Side-chain changes in a minibinder for nuclear transport factor 2

Our target is nuclear transport factor 2 from Gastropoda: MNPNFDTIGKQFVEQYYSVFDQKEIRGQVAIMYHPTDALLTFEGQQFQGVDAIAEKMKTIPLDNMMRQITTIDCQPTMDGGVLVNVIGQLKNSAENDKPLGFSQTFVLKPANNSFFIFHDIFRLVIHNM

We start from this 67-residue minibinder: SLDEEMQRVLKKIEGLPNQEVYLPQLRKLVRKAKTEKEKKLALKVLRIFLKFAKKKAKEAEEQAAAQ

Every structure and every outcome here comes from computation, and none from experiment.

1. Honestly, the I48Q mutant looks like a step backward in predicted binding. In the starting binder, our template for now, I48 sits in helix 3 and rests against the target's S18 and V19. Glutamine trades that fit for hydrogen bonds to target S18 and Q22. Presumably these do not repay the loss of nonpolar contact with the valine, so we keep the isoleucine.

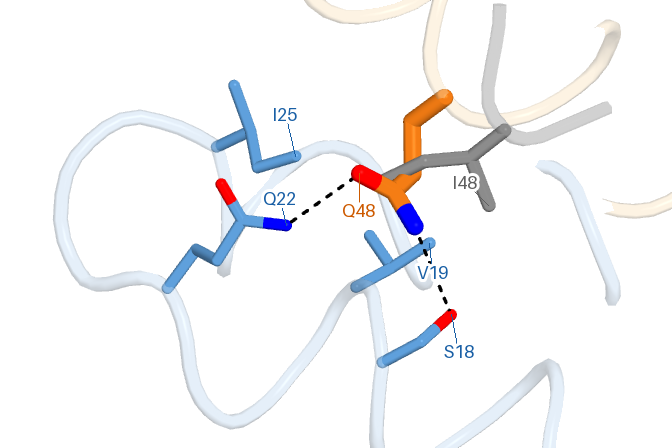
I48Q, with the old side chain in gray, the new one in orange, and target S18, V19, Q22 and I25 in blue. Each close-up shows one of several predicted models, with close polar atoms joined by dashes; the discussion ignores those that don't recur across predictions.

2. The binder with K56Q is predicted to be a stronger hit than the template. Lysine and glutamine both hydrogen-bond from helix 3 to target Q15, so the contacts alone do not explain the gain. Perhaps a neutral amide, which can both donate and accept, is the easier partner to bury. This design becomes the template.

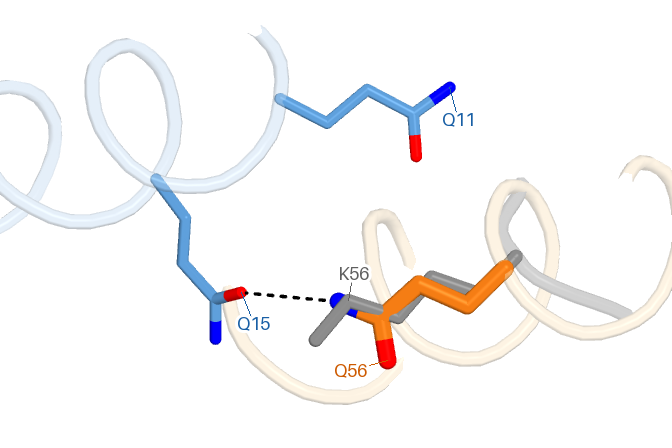
K56Q beside target Q11 and Q15.

3. For the Q63N variant, predicted binding to the target stays about the same. Near the end of helix 3, Q63 touches target N4 and hydrogen-bonds to it. The shorter asparagine preserves the bond, which may be all this spot asks for. The template keeps Q63.

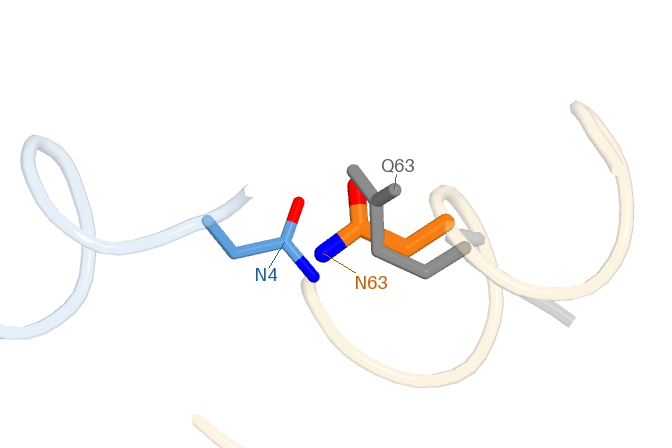
Q63N beside target N4.

4. L41E with F52N on the target: a probable impairment, by prediction. Both are in helix 3. L41 lies against target E24 and I25, whereas glutamate keeps I25 and hydrogen-bonds to target Q28. Asparagine, like F52, contacts target E14 and Q15, and it adds hydrogen bonds to Q15 and S18. The pose shifts, and binder N18 lets go of target N113 and S114. Lost hydrophobic surface is a plausible cause, but we cannot separate the changes, and we take neither.

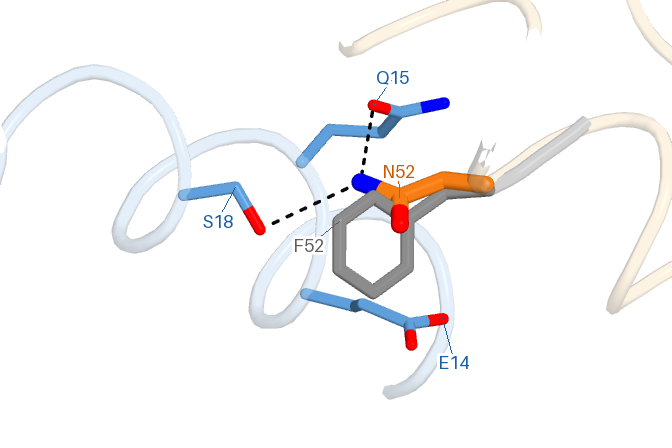
F52N with target E14, Q15 and S18, the old binder overlaid on the new pose.

5. Honestly, the mutant with Y22F and E59A looks like an improvement in the model. In helix 2, Y22 touches target I31 and hydrogen-bonds to the backbone of target F115. Phenylalanine gives up that bond and nestles among target I31, M32 and F116, a greasy patch that may suit a plain ring. In helix 3, E59 leans on target T7, while alanine only grazes T7 and Q11. Binder Q19 also gains a hydrogen bond to target Q15. Either change could be responsible, and both enter the template.

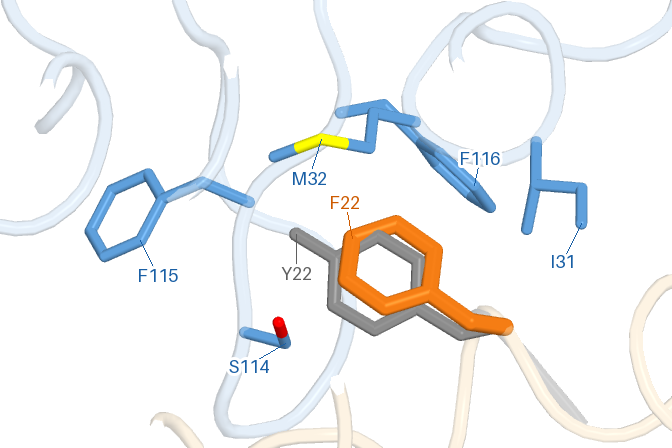
Y22F among target I31, M32, S114, F115 and F116.

6. The binder with F22E and L41A is a far weaker predicted hit than the template. Glutamate hydrogen-bonds to target S114 but abandons the ring's contacts with I31, M32 and F116. Alanine scarcely reaches target E24 and I25, where leucine sat. We have thinned the hydrophobic contact on both helices, which probably explains the drop, though each change's share is unknown. The template stands.

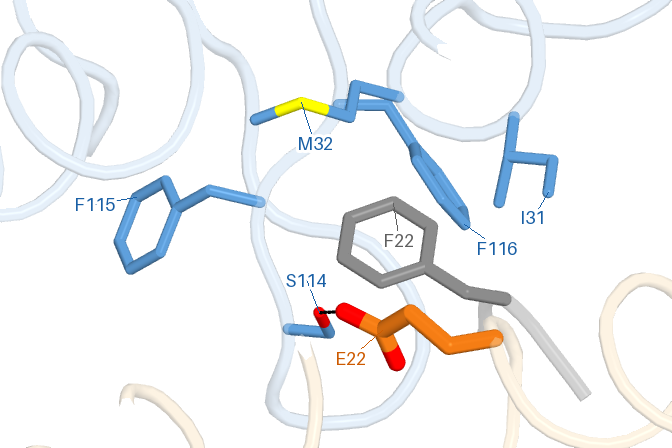
F22E among target I31, M32, S114, F115 and F116.

7. For the variant with F22Y and F52M, predicted binding deteriorates sharply. In the template, F22 meets target I31, M32 and F116, and F52 covers target E14 and Q15. The variant cannot be placed reliably, so we have no new contacts to read. Earlier designs accommodate tyrosine at 22, which casts suspicion on the methionine, but F52M is not tested alone. We keep both phenylalanines.

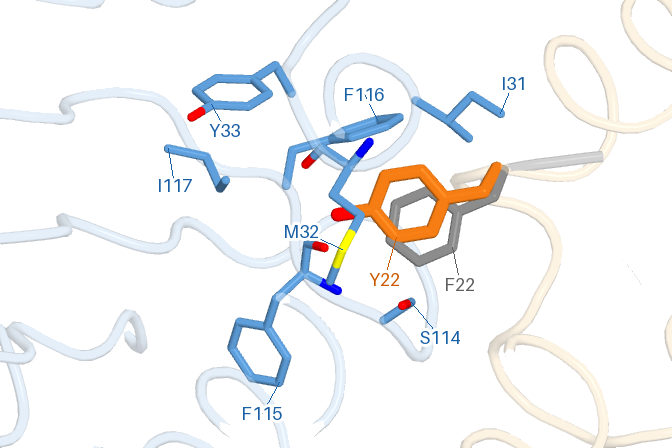
F22Y, overlaid on the earlier design's pose, with target I31, M32, Y33, S114, F115, F116 and I117.

8. L16Y on the target: a predicted improvement. Neither leucine nor tyrosine at this binder loop position makes lasting contact with the target. Next door, however, binder P17 now rests on target N113 and forms a backbone hydrogen bond with target S114. The effect may therefore be indirect, with tyrosine settling the loop into a more useful shape. Y16 joins the template.

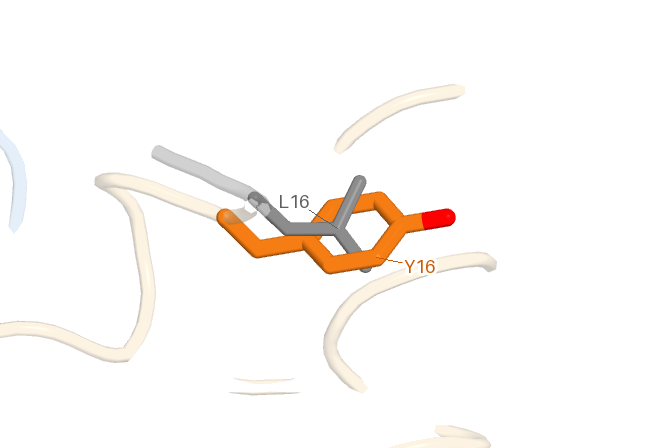
L16Y, with no target residue near enough to draw.

9. Honestly, the Q19F mutant looks like a big step backward in the prediction. Q19, in that same loop, hydrogen-bonds to target Q15. A phenylalanine side chain cannot, and the residue makes a backbone hydrogen bond with target Q11 instead. The binder shifts, and although its E20 and V21 find new contacts, its P17 and N18 lose their bonds to target S114. Glutamine may be helping to position the loop, and it stays.

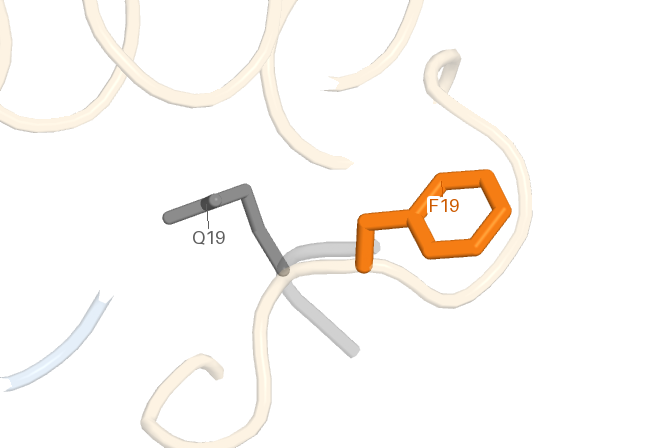
Q19F, the old binder overlaid on the new pose, with no target residue in drawing range.

10. The binder with K37L is modelled as a comparable hit to the template. Position 37 is in helix 3, and neither lysine nor leucine engages the target consistently. Swapping charge for grease apparently matters little when there is no steady partner. We stay with K37.

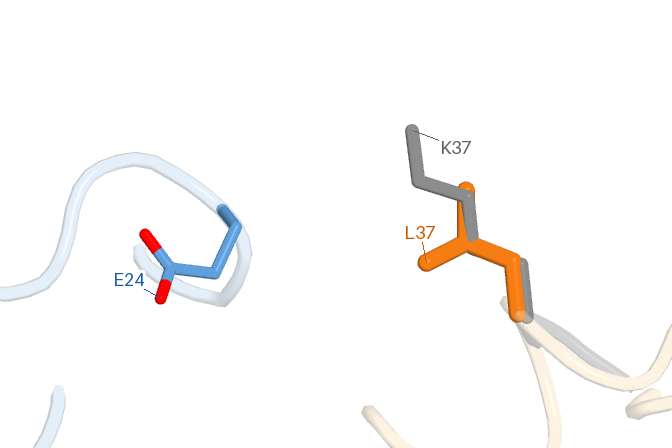
K37L with target E24.

11. For the variant with Q19S and E20L, computed binding deteriorates badly. Q19 loses its hydrogen bond to target Q15, and E20, at the start of helix 2, loses its backbone bond to target S114. Neither replacement finds a stable partner. The pose moves, bringing binder V21, P24 and Q25 to target S114 and F115 while binder P17 and N18 come away. Either change might unsettle the loop, and neither goes forward.

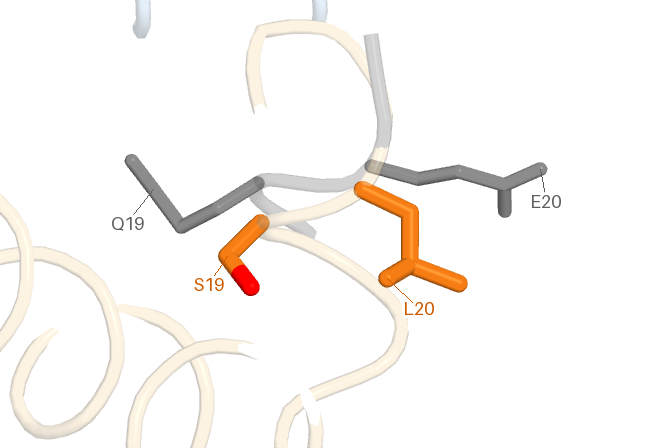
Q19S and E20L, the old binder overlaid on the new pose, with no target residue close enough to show.

12. E20P with K37M on the target: a large predicted impairment. Proline lacks E20's backbone bond to target S114 and only brushes target Q15. Methionine at 37, like lysine, has no regular partner. Again the pose shifts and binder P17 and N18 detach. Proline has no backbone NH and restricts the chain, and leucine at 37 is tolerated, so E20P is the likelier cause, though we have not isolated it. The template is unchanged.

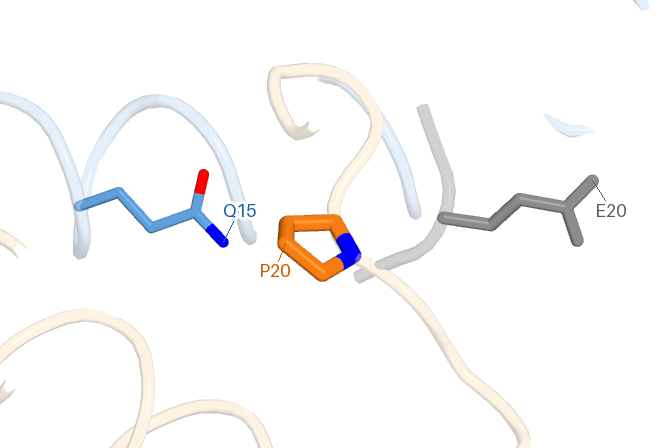
E20P with target Q15, the old binder overlaid on the new pose.

13. Honestly, the mutant with V45L and F49L looks like a major step backward in the model. In the template's helix 3, V45 fits against target I25 and Q28, and F49 against target I31 and M32. The variant yields no trustworthy arrangement on the target. Notice that both positions remain hydrophobic, so size and shape probably matter at one or both. We retain V45 and F49.

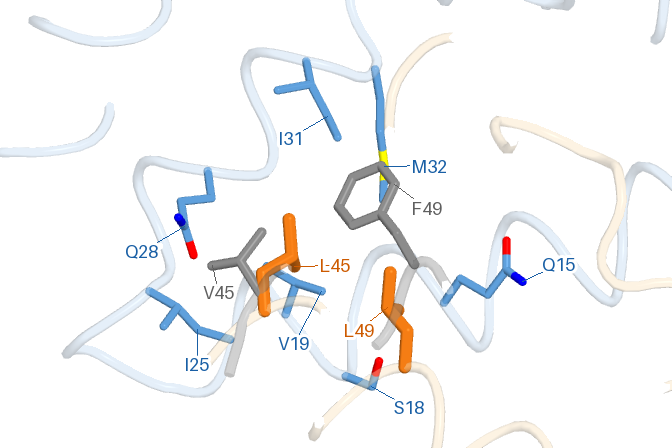
V45L and F49L with target Q15, S18, V19, I25, Q28, I31 and M32.

14. The binder with Q19I is predicted to be a much weaker hit than the template. Isoleucine cannot replace the hydrogen bond to target Q15 and makes no persistent contact of its own. Binder P17 and E20 also lose their backbone bonds to target S114. Like phenylalanine and serine here, this suggests that the loop benefits from a polar side chain with glutamine's reach. Q19 remains.

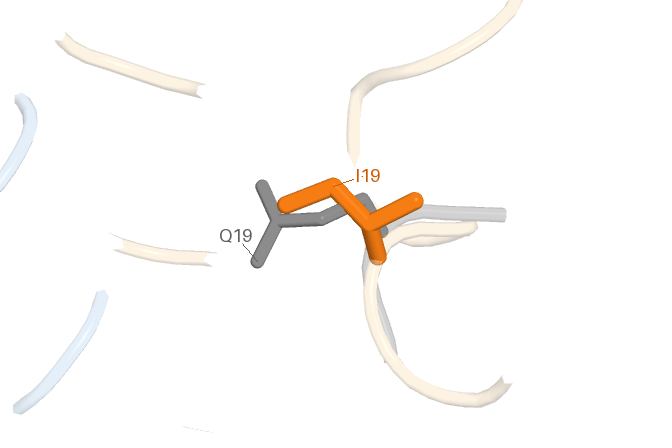
Q19I, the old binder overlaid on the new pose, with no target residue near enough to appear.

15. For the F22I variant, modelled binding falls steeply. In the current template F22 spans target I31 and M32, but isoleucine reaches only I31. Some contacts appear elsewhere, yet binder P17 and N18 lose their bonds to target S114. Being hydrophobic is apparently not enough here, and a short, branched side chain seems unable to fill the ring's space. We keep F22.

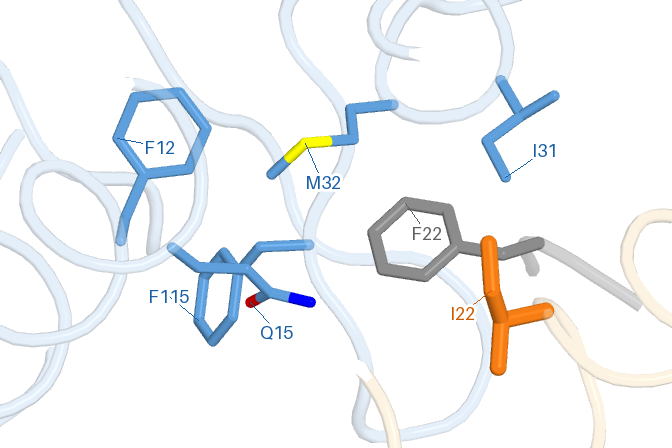
F22I among target F12, Q15, I31, M32 and F115.

16. L26I on the target: a severe impairment, as computed. L26 in helix 2 touches target I31, and its isomer does not hold that contact. The pose shifts, and binder P17 and N18 leave target N113 and S114. Moving the branch closer to the backbone may be enough to disturb how the helix sits. Leucine stays in the template.

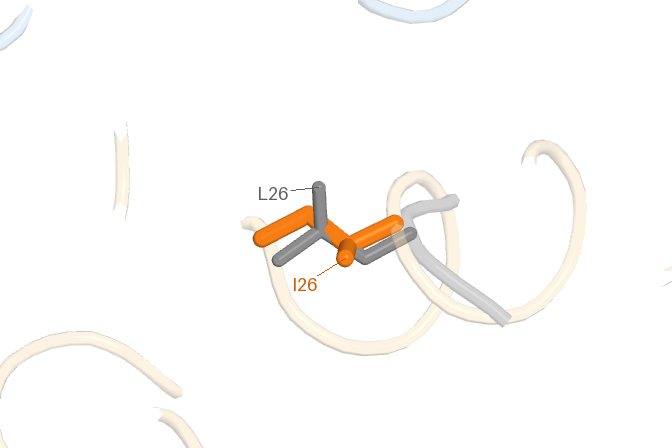
L26I, the old binder overlaid on the new pose, with no target residue within drawing distance.

17. Honestly, the F49S mutant looks like a long step backward in predicted binding. F49 lies against target I31 and M32, and with serine the model finds no dependable placement for the binder. A small polar side chain presumably leaves that hydrophobic patch uncovered. Because this change comes alone, it points directly to position 49, and we keep the phenylalanine.

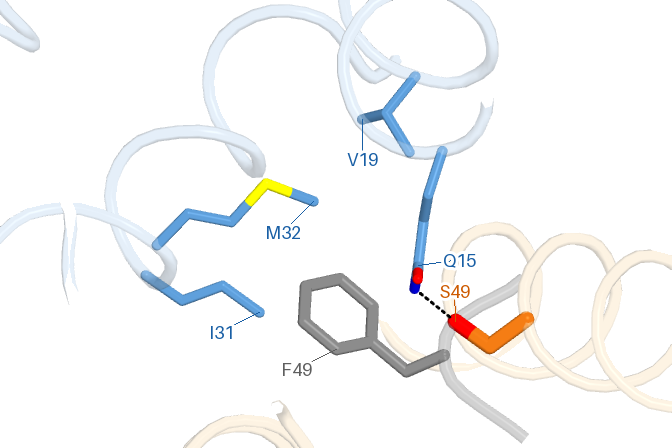
F49S with target Q15, V19, I31 and M32.

The best of the series is therefore design 8, which carries L16Y, Y22F, K56Q and E59A. It ranks far above the start in predicted binding, and its interface is modelled with confidence.

Here is its sequence: SLDEEMQRVLKKIEGYPNQEVFLPQLRKLVRKAKTEKEKKLALKVLRIFLKFAKKQAKAAEEQAAAQ

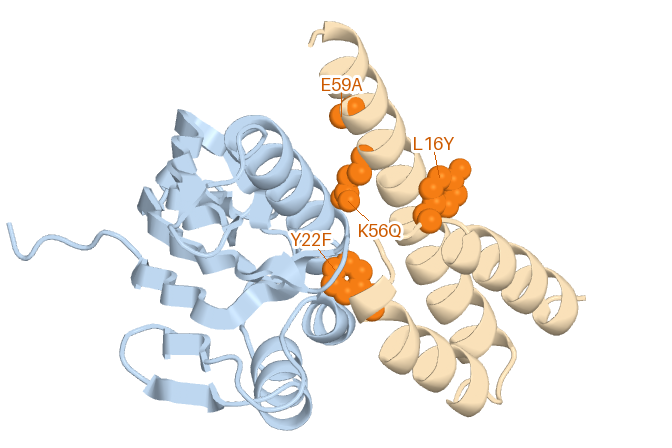
The whole final complex, with the target in pale blue, the binder in pale orange, and side chains that differ from the start as orange spheres.

So what does this target want from a binder? The predictions favor well-fitted hydrophobic cover for target I31 and M32, supplied by phenylalanines at binder positions 22 and 49 and leucine at 26. Along helix 3 they favor nonpolar I48 against target S18 and V19. Binder L41 and V45 by target I25, and F52 over target E14 and Q15, also look worth keeping, although we see them changed only in pairs.

On the polar side, the predictions favor glutamines at binder positions 19 and 56, both hydrogen-bonded to target Q15. They also favor backbone hydrogen bonds between the binder's stretch from P17 to V21 and target S114, apparently helped from a distance by binder Y16. Many of the poorest designs lose bonds there. Binder positions 37 and 63 tolerate the single changes tried.

What the predictions disfavor is shrinking the aromatic anchors, trading hydrophobic contact for extra hydrogen bonds, and disturbing the binder around Q19 and E20. And they caution us against assuming that a similar residue will do, since even leucine to isoleucine at position 26 carries a large predicted cost.